# Editing a minibinder against a bacterial RNA-binding protein

A proline sits in a short loop between two strands of our target, an RNA-binding protein from an Alphaproteobacteria bacterium. Facing it is a helical minibinder of 65 residues. Every structure and binding outcome here comes from computation, and none has been measured.

The target: MHRKNGAGIFHRHGRTSILPANKQSEARTPERRCIVSGEILPRDALIRFVVSPEGQLVFDVAEKLPGRGLWVRADAASLRQAIAKNSFARAARQKIELPEQLLEDVARQLAQRCIDLLGLARKSGAVAFGRAKVETQIKQGRTLLLICATEAGKDGKQTLHRLARALNPAVQSIDWLHSSELGLAFGAENVIHASVTQGRLADQILNAAMRLSAFRGEIHP

The starting binder: MKSEEEMLKEVKEAVEKLVKDEEFKKMNEKEKQKKAWRIAKQLGPDNTPKLYALMMELLEEYENE

The two are predicted to dock like this:
């Protein structure tokens, strides 16, 4: 079962995460301030931008670019407000050139990030795809992330999710990716079901997909 | 469009040239970032941020060797 709240499915690797339990209060996601609302949010609820050396706004989908981060809540409405209120220039204290289709560009890059991460997970041997292979992997008890295409039937999603949770209560499930996108990631035409067994990659995929869902719900009529 | 392998190869070659370039070695951090950005733009105008990020990561790895 997934939650619907306009920002997509929120899933966390709770106590079954491989994160060290060395400090109780320090096992939290770093926080950043949204330049639009002033709200302080966990970093995985935000998207990062930087200003290029030539004064252009650049979406930093992997969060690896050097420079001061400009953070916006990860949804289309917040990004629209940032554009309308000139929030990037104000926060950076300089003139900034914005791409003409920033919203669409962000959504496209988030989708591509998901595809790239899934491809990496496949190359590392951490992915099963196809209903039968996914069920076999789930029954082995090692599944950390269950992925169903948006086209998958509700009963099928629920059945797989319940099986996966019974064998690993910490499993997370997402259904925001199209079957064609999963196909691109895995070198197949259309993929309805997939599962991931490597925690770091599963976390990265989940985070990227949740951000993408926030933009897809707002951009597509 | 270039494959991901081709882009990676080109970035690696560009970084290898940069780390041997005496003018680049003398640059401060802002100057290095501008140079890397320009090269990334030349290598792939449609993928400049991704190429730039990769270049900066590789340059940091060379400094830590």
């Amino acid at each position: 079962m997934h939650r619907k709240n306009g920002a997509g499915i929120f899933h966390r690797h709770g106590r079954t995460s491989i994160l060290p339990a060395n400090k109780q209060s320090e096992a939290r996601t770093p926080e950043r301030r949204c330049i639009v609302s002033g709200e302080i949010l966990p970093r995985d609820a935000l998207i990062r931008f930087v200003v290029s050396p030539e004064g252009q706004l650049v979406f930093d989908v992997a969060e690896k670019l050097p420079g001061r981060g400009l953070w916006v809540r990860a949804d289309a409405a917040s990004l629209r407000q940032a554009i309308a209120k000139n929030s990037f220039a104000r926060a950076a204290r300089q003139k900034i050139e914005l791409p003409e289709q920033l919203l669409e560009d962000v959504a496209r890059q988030l989708a591509q990030r998901c595809i790239d991460l899934l491809g990496l997970a496949r190359k590392s041997g951490a992915v099963a795809f196809g209903r039968a292979k996914v069920e076999t992997q789930i029954k082995q008890g090692r599944t950390l992330l269950l992925i169903c295409a948006t086209e998958a039937g509700k009963d099928g999603k629920q059945t797989l999710h319940r099986l996966a949770r019974a064998l690993n209560p910490a499993v997370q499930s997402i259904d925001w990716l199209h079957s064609s996108e999963l196909g691109l990631a895995f070198g197949a035409e259309n993929v309805i079901h997939a599962s991931v067994t490597q925690g770091r990659l599963a976390d990265q995929i989940l985070n990227a997909a949740m951000r993408l869902s926030a933009f897809r719900g707002e951009i597509h009529p | 469009m270039k494959s991901e392998e081709e882009m990676l190869k080109e970035v690696k070659e560009a970084v290898e040239k940069l780390v041997k370039d005496e003018e680049f070695k003398k640059m401060n951090e802002k100057e290095k970032q501008k140079k890397a950005w320009r090269i990334a733009k030349q290598l792939g105008p449609d993928n400049t941020p991704k190429l730039y990020a990769l270049m900066m990561e590789l340059l940091e790895e060379y400094e830590n060797e």

That proline is the target's Pro53. In the starting model, Lys34 and Trp37 of the binder's third helix lie against it, while the fourth helix covers the target's Val58, Lys64, Leu65 and Pro66. Each candidate is built on the template, meaning the best design so far, and compared with it.

1. Candidate Glu4→Arg is predicted to be strongly affinity-enhancing. In the binder's first helix, Glu4 holds a negative charge close to the target's Asp116. Arginine forms a salt bridge with that aspartate and rests against the target's Gln112. Turning repulsion into attraction is the likely source of the gain, and this becomes the template.

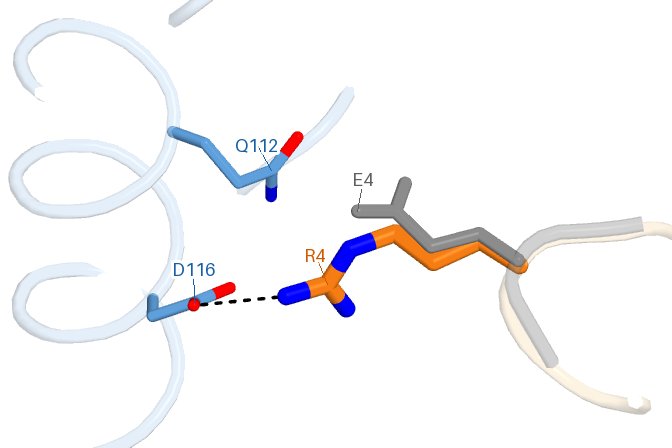
Glu4→Arg beside the target's Gln112 and Asp116, with the old binder laid onto the new pose, the old side chain gray, the new one orange and target residues blue. These views use one predicted model apiece and draw its polar contacts as dashes; the text counts only contacts that most of the models share.

2. The Ala53→Pro/Glu57→Ser/Glu61→Ile variant's affinity is estimated to be lower than the template's. All three edits fall in the fourth helix. Alanine touches the target's Leu65, and proline reaches Val58 as well, but the binder's Pro49 loses its own contact with Val58. Ser57 removes a negative charge near the target's Asp60, and neither it nor Ile61 finds a steady partner. Proline within a helix can distort the backbone, which makes it a suspect, though its effect is not isolated. The template stays.

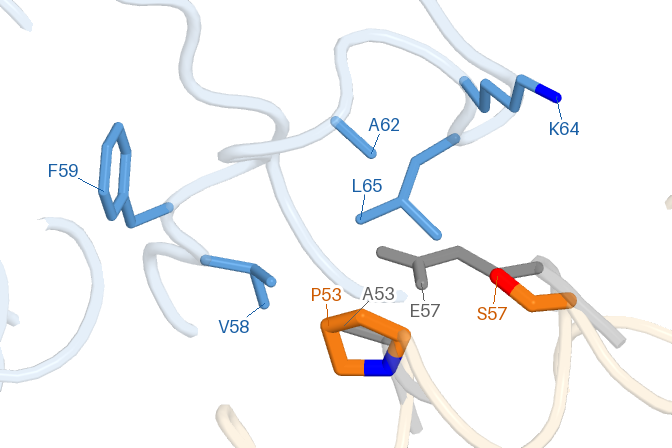
Ala53→Pro and Glu57→Ser, with the target's Val58, Phe59, Ala62, Lys64 and Leu65.

3. After Ala53→Val, the binder is predicted to bind more loosely. Where alanine sits against the target's Leu65, valine only grazes Val58, Phe59 and Leu65, and the binder's Pro49 again comes away from Val58. Both replacements for Ala53 share that loss, suggesting that a small side chain lets the helix settle properly. Alanine is kept.

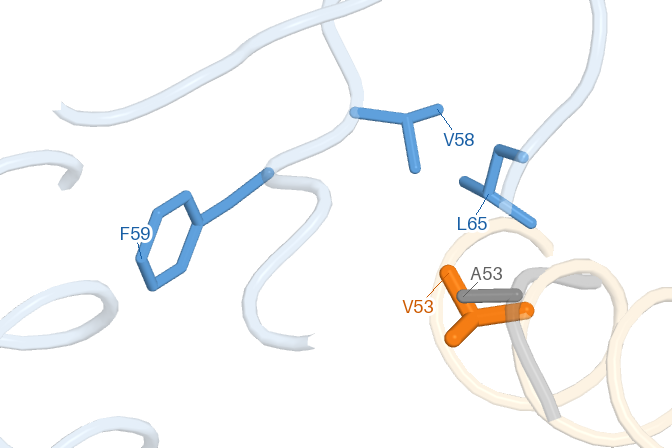
Ala53→Val near the target's Val58, Phe59 and Leu65.

4. Lys41→Arg/Tyr52→Asp/Glu57→Ala yields a much looser binder by prediction. The complex can no longer be modelled reliably, so only the old contacts offer clues. In the template, Lys41 pairs with the target's Glu54, Tyr52 covers Pro53 and Val58, and Glu57 lies near Asp60. Arginine keeps the positive charge and alanine removes a repulsion, so the likeliest trouble is swapping an aromatic ring for a carboxylate over a nonpolar patch. All three edits are dropped.

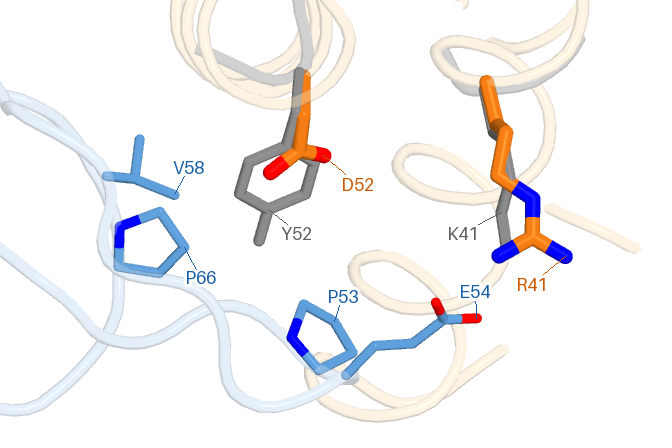
Lys41→Arg and Tyr52→Asp laid onto the earlier design's pose, with the target's Pro53, Glu54, Val58 and Pro66.

5. Candidate Leu43→Ile/Lys50→Glu/Glu57→Thr classifies as affinity-enhancing in the models. Lys50 has no steady partner in the template, whereas Glu50 forms a salt bridge with the target's Arg108 and leans on Gln109. Thr57 removes the like charge near the target's Asp60 and brushes Ala62, Lys64 and Leu65. Position 43 makes no steady contact before or after.

There are costs: the binder's Arg4 leaves Gln112 and now sits near the similarly charged Arg108, Trp37 slips off Pro53, and Lys41 loses its bridge to Glu54. Better charge matching along the fourth helix plausibly outweighs these, and the three edits enter the template together.

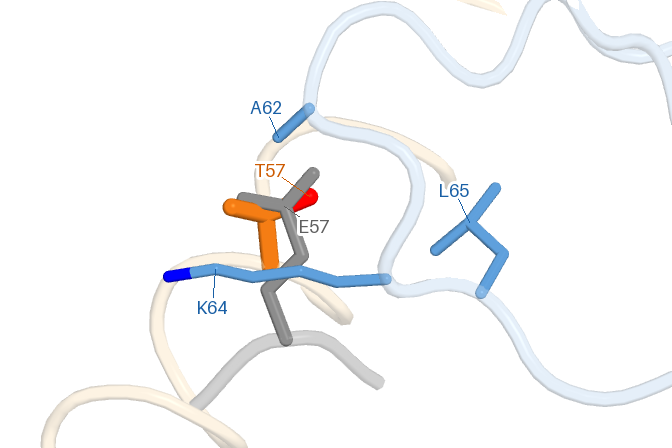
Glu57→Thr beside the target's Ala62, Lys64 and Leu65.

6. The Lys12→Glu variant's estimated affinity falls below the template's. Neither side chain at this first-helix position touches the target steadily, so the contacts do not explain the result. Lysine stays.

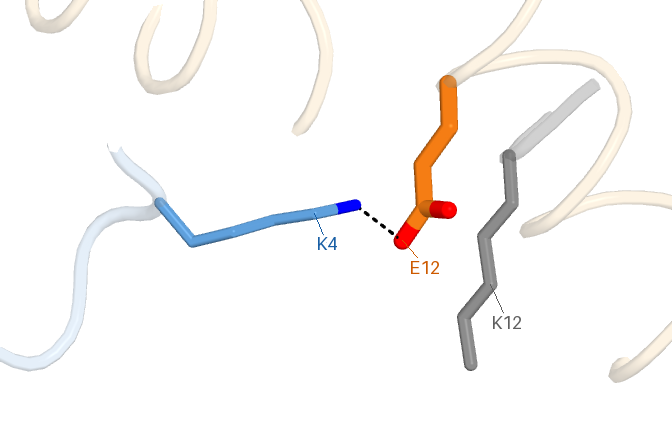
Lys12→Glu on the binder, with the target's Lys4.

7. After Trp37→Tyr, binding is expected to be weaker. Tryptophan spreads across the target's Ser52, Glu54 and Gln56. Tyrosine touches Ser52, Pro53 and Glu54 and forms a hydrogen bond with Gln56. The binder's Lys41 also regains its bridge to Glu54, and Pro49 reaches Gln56. These additions do not translate into a better prediction, perhaps because the broad indole ring covers this loop better than a smaller side chain can. Tryptophan is retained.

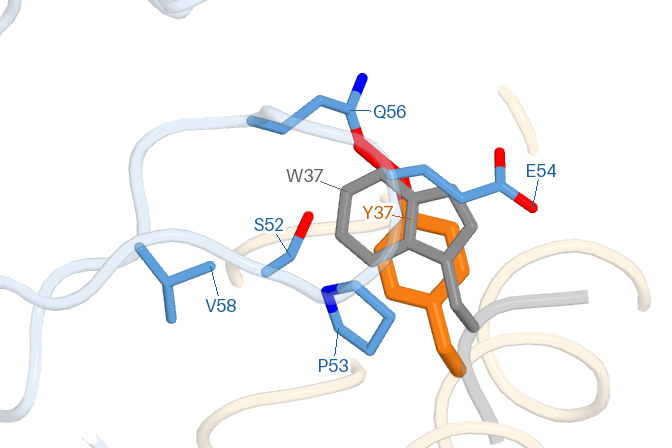
Trp37→Tyr among the target's Ser52, Pro53, Glu54, Gln56 and Val58.

8. Pro49→Ile/Glu60→Asp/Glu61→Gly is expected to yield a far looser binder. In the template, Pro49 sits against the target's Val58, Glu60 skims Lys64, and Glu61 forms a salt bridge with that lysine. The candidate has no dependable placement on the target. Isoleucine gives up proline's compact, rigid ring, while glycine removes a charge partner and tends to loosen a helix. Either could contribute, and none of the edits is kept.

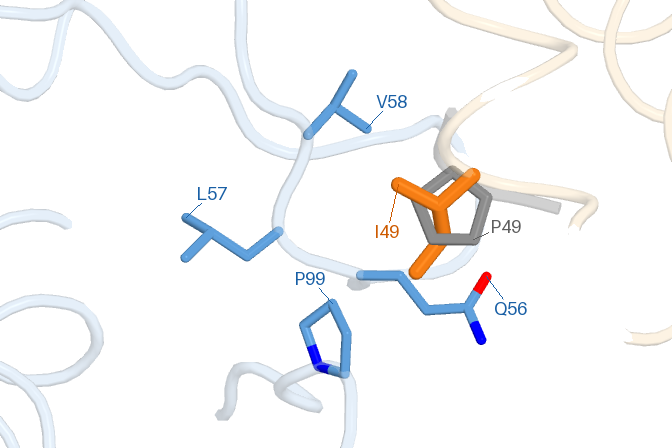
Pro49→Ile near the target's Gln56, Leu57, Val58 and Pro99.

9. Candidate Lys34→Leu/Pro49→Met/Glu50→Gly is computed to be strongly affinity-reducing. Three contacts are disturbed at once: the binder's Lys34 against Pro53, Pro49 against Val58, and Glu50 with Arg108 and Gln109. The models cannot settle on how this candidate docks. Glycine cannot supply the salt bridge, and both replacements for Pro49 have now fared badly, though always alongside other edits. The template is unchanged.

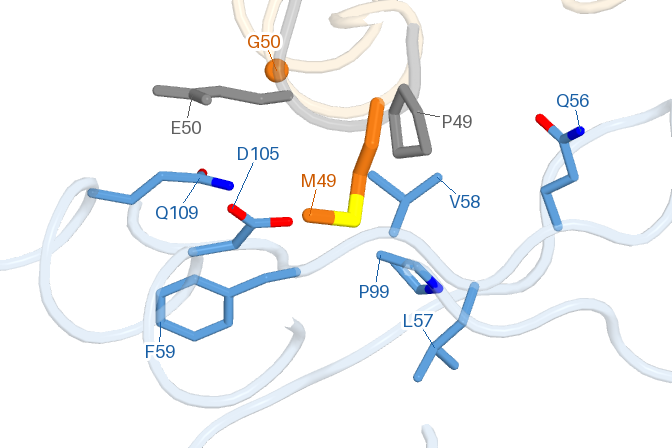
Pro49→Met and Glu50→Gly, with target residues including Gln56, Val58, Phe59, Asp105 and Gln109.

10. The Arg4→Tyr/Trp37→Leu/Glu61→Tyr variant's affinity is estimated to be far below the template's. The edits remove the binder's arginine from beside Arg108, its indole from Ser52, Glu54 and Gln56, and its bridge to Lys64. No trustworthy complex emerges. A penalty for leucine would fit the idea that position 37 needs a broad ring, but the blame cannot be divided. The candidate is set aside.

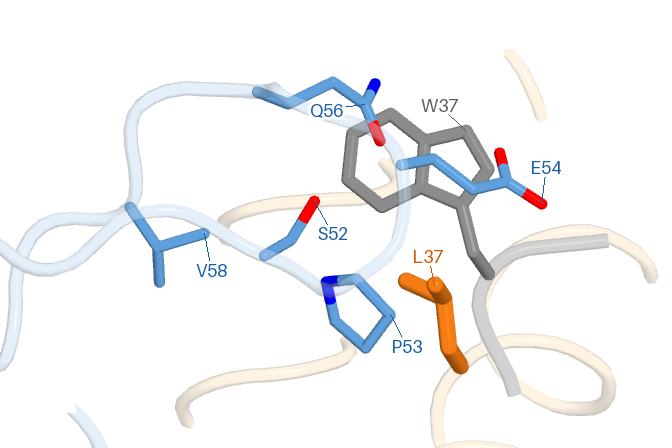
Trp37→Leu with the target's Ser52, Pro53, Glu54, Gln56 and Val58.

11. After Arg4→Met/Tyr52→His/Glu61→Lys, the binder is predicted to bind much more loosely. Its position on the target is again uncertain. Methionine replaces the arginine resting on the target's Arg108, and histidine offers Pro53 and Val58 a smaller, more polar ring than tyrosine does. Lys61 would also put a positive charge where glutamate pairs with the target's Lys64. The last two changes look like poor chemical matches, though neither is tested alone. The template stands.

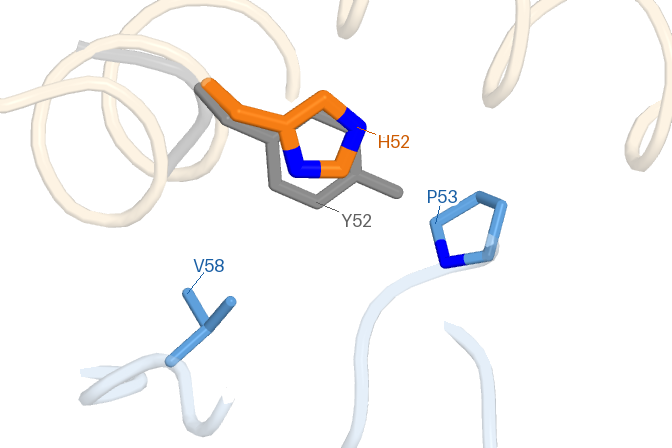
Tyr52→His laid onto the earlier design's pose, with the target's Pro53 and Val58.

12. Leu59→Val/Glu60→Ile/Glu61→Asp yields a much tighter binder by prediction. Glu60 only skims the target's Lys64, while Ile60 makes light contact with Lys64, Leu65 and Pro66, a stretch with nonpolar surface to offer. Asp61 preserves the salt bridge to Lys64, and the shorter side chain also nestles against it. Position 59 has no steady target contact either way. A closer fit along this loop is a reasonable explanation, but the credit belongs to the set, which becomes the template.

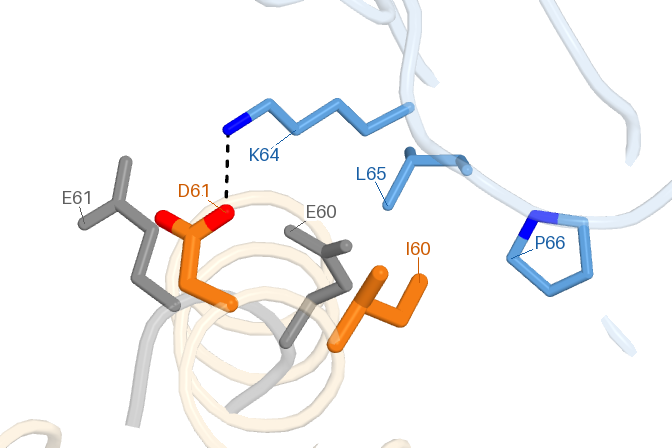
Glu60→Ile and Glu61→Asp beside the target's Lys64, Leu65 and Pro66.

13. Candidate Glu10→Asp/Lys26→Ala/Glu29→Thr is predicted to be affinity-neutral. Binder positions 10 and 26 have no steady target contact before or after. At position 29, in the third helix, threonine rests on the target's Pro66 just as glutamate does, so that contact seems not to need a charge. With no clear gain, the edits are not adopted.

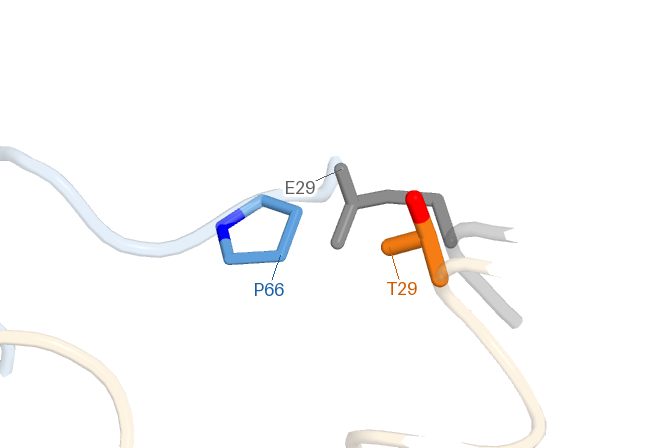
Glu29→Thr next to the target's Pro66.

14. The Lys26→Ala variant's affinity is estimated to be close to the template's. This second-helix residue lies away from the interface, so trimming it removes no target contact. The template keeps its lysine.

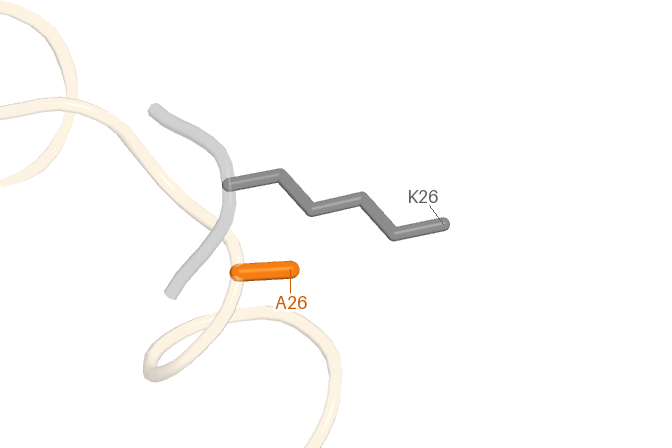
Lys26→Ala, with no target residue close enough to draw.

15. After Lys26→Ala/Glu29→Thr/Leu54→Phe, the binder is expected to bind about as before. Thr29 again maintains the contact with the target's Pro66, and Ala26 still has no partner. The binder's position 54 is in the fourth helix, but neither leucine nor the larger phenylalanine engages the target steadily. Nothing is carried forward.

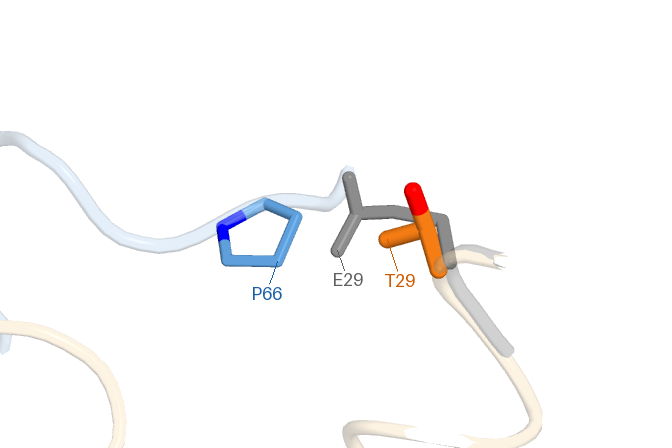
Glu29→Thr and the target's Pro66.

16. Leu58→Ala is expected to yield a binder roughly equivalent to the template. Neither side chain makes a steady target contact, another sign that a residue can belong to the fourth helix without serving the interface. Leucine remains.

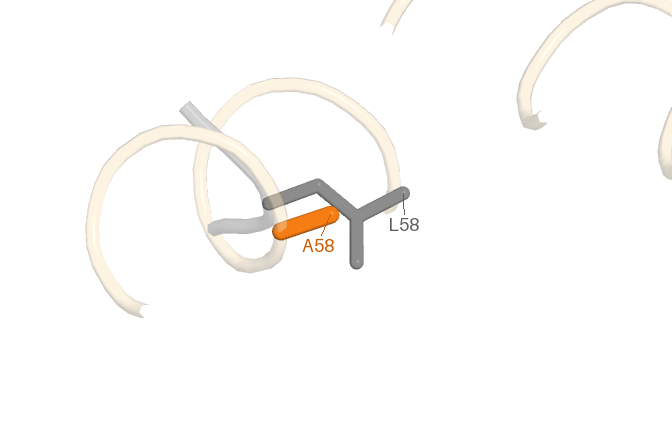
Leu58→Ala on the binder, with no target residue near enough to show.

17. Candidate Glu50→Gln classifies as affinity-reducing in the models. Glutamine keeps the contact with the target's Gln109 but loses the salt bridge to Arg108. Since the two side chains are nearly the same shape, this single edit points to the negative charge as what matters. Glutamate stays.

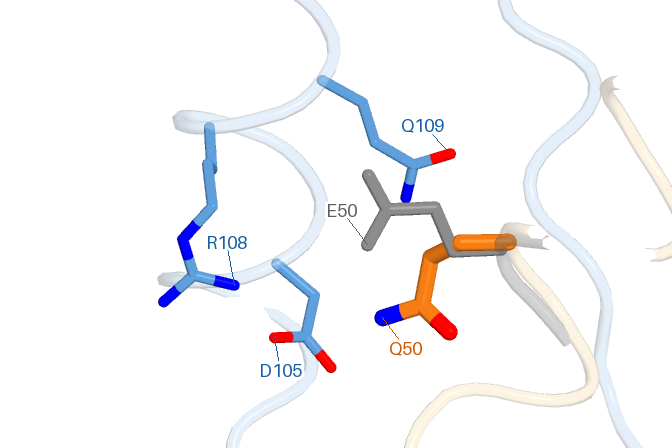
Glu50→Gln near the target's Asp105, Arg108 and Gln109.

The best design overall is candidate 12, carrying Glu4→Arg/Leu43→Ile/Lys50→Glu/Glu57→Thr/Leu59→Val/Glu60→Ile/Glu61→Asp. It is predicted to bind far better than the starting binder, and its interface is modelled with confidence.

The final binder: MKSREEMLKEVKEAVEKLVKDEEFKKMNEKEKQKKAWRIAKQIGPDNTPELYALMMTLVIDYENE

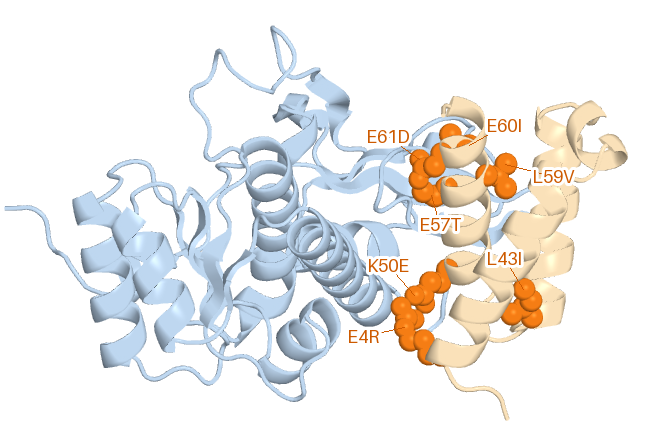
The whole final complex, with the target pale blue, the binder pale orange and the side chains that differ from the start as orange spheres.

So what does this target want? The predictions favor broad aromatic side chains around its Pro53 loop: the binder's Trp37 over Ser52, Glu54 and Gln56, and Tyr52 over Pro53 and Val58. Compact residues suit the neighboring surface, with Pro49 against Val58 and alanine at position 53. The binder's Gln33 and Lys34 add contact with Pro53, while Gln33 and Glu29 cover Pro66, where threonine serves about as well as glutamate.

Around that core, the models favor acids facing the target's positive charges: Glu50 for Arg108 and Asp61 for Lys64. They also prefer arginine to glutamate at binder position 4, although in the final model it rests against Arg108 and its early bridge to Asp116 no longer features. Uncharged Thr57 and nonpolar Ile60 suit the Lys64 loop, with the caveat that both arrive alongside other edits.

The clearest things to avoid, going by single-edit predictions, are enlarging Ala53, shrinking Trp37, neutralizing Glu50 and placing an acid at position 4 or, for unexplained reasons, position 12. Replacing Pro49 or Tyr52, or removing the acid at position 61, also looks risky, though that evidence comes only from combined edits.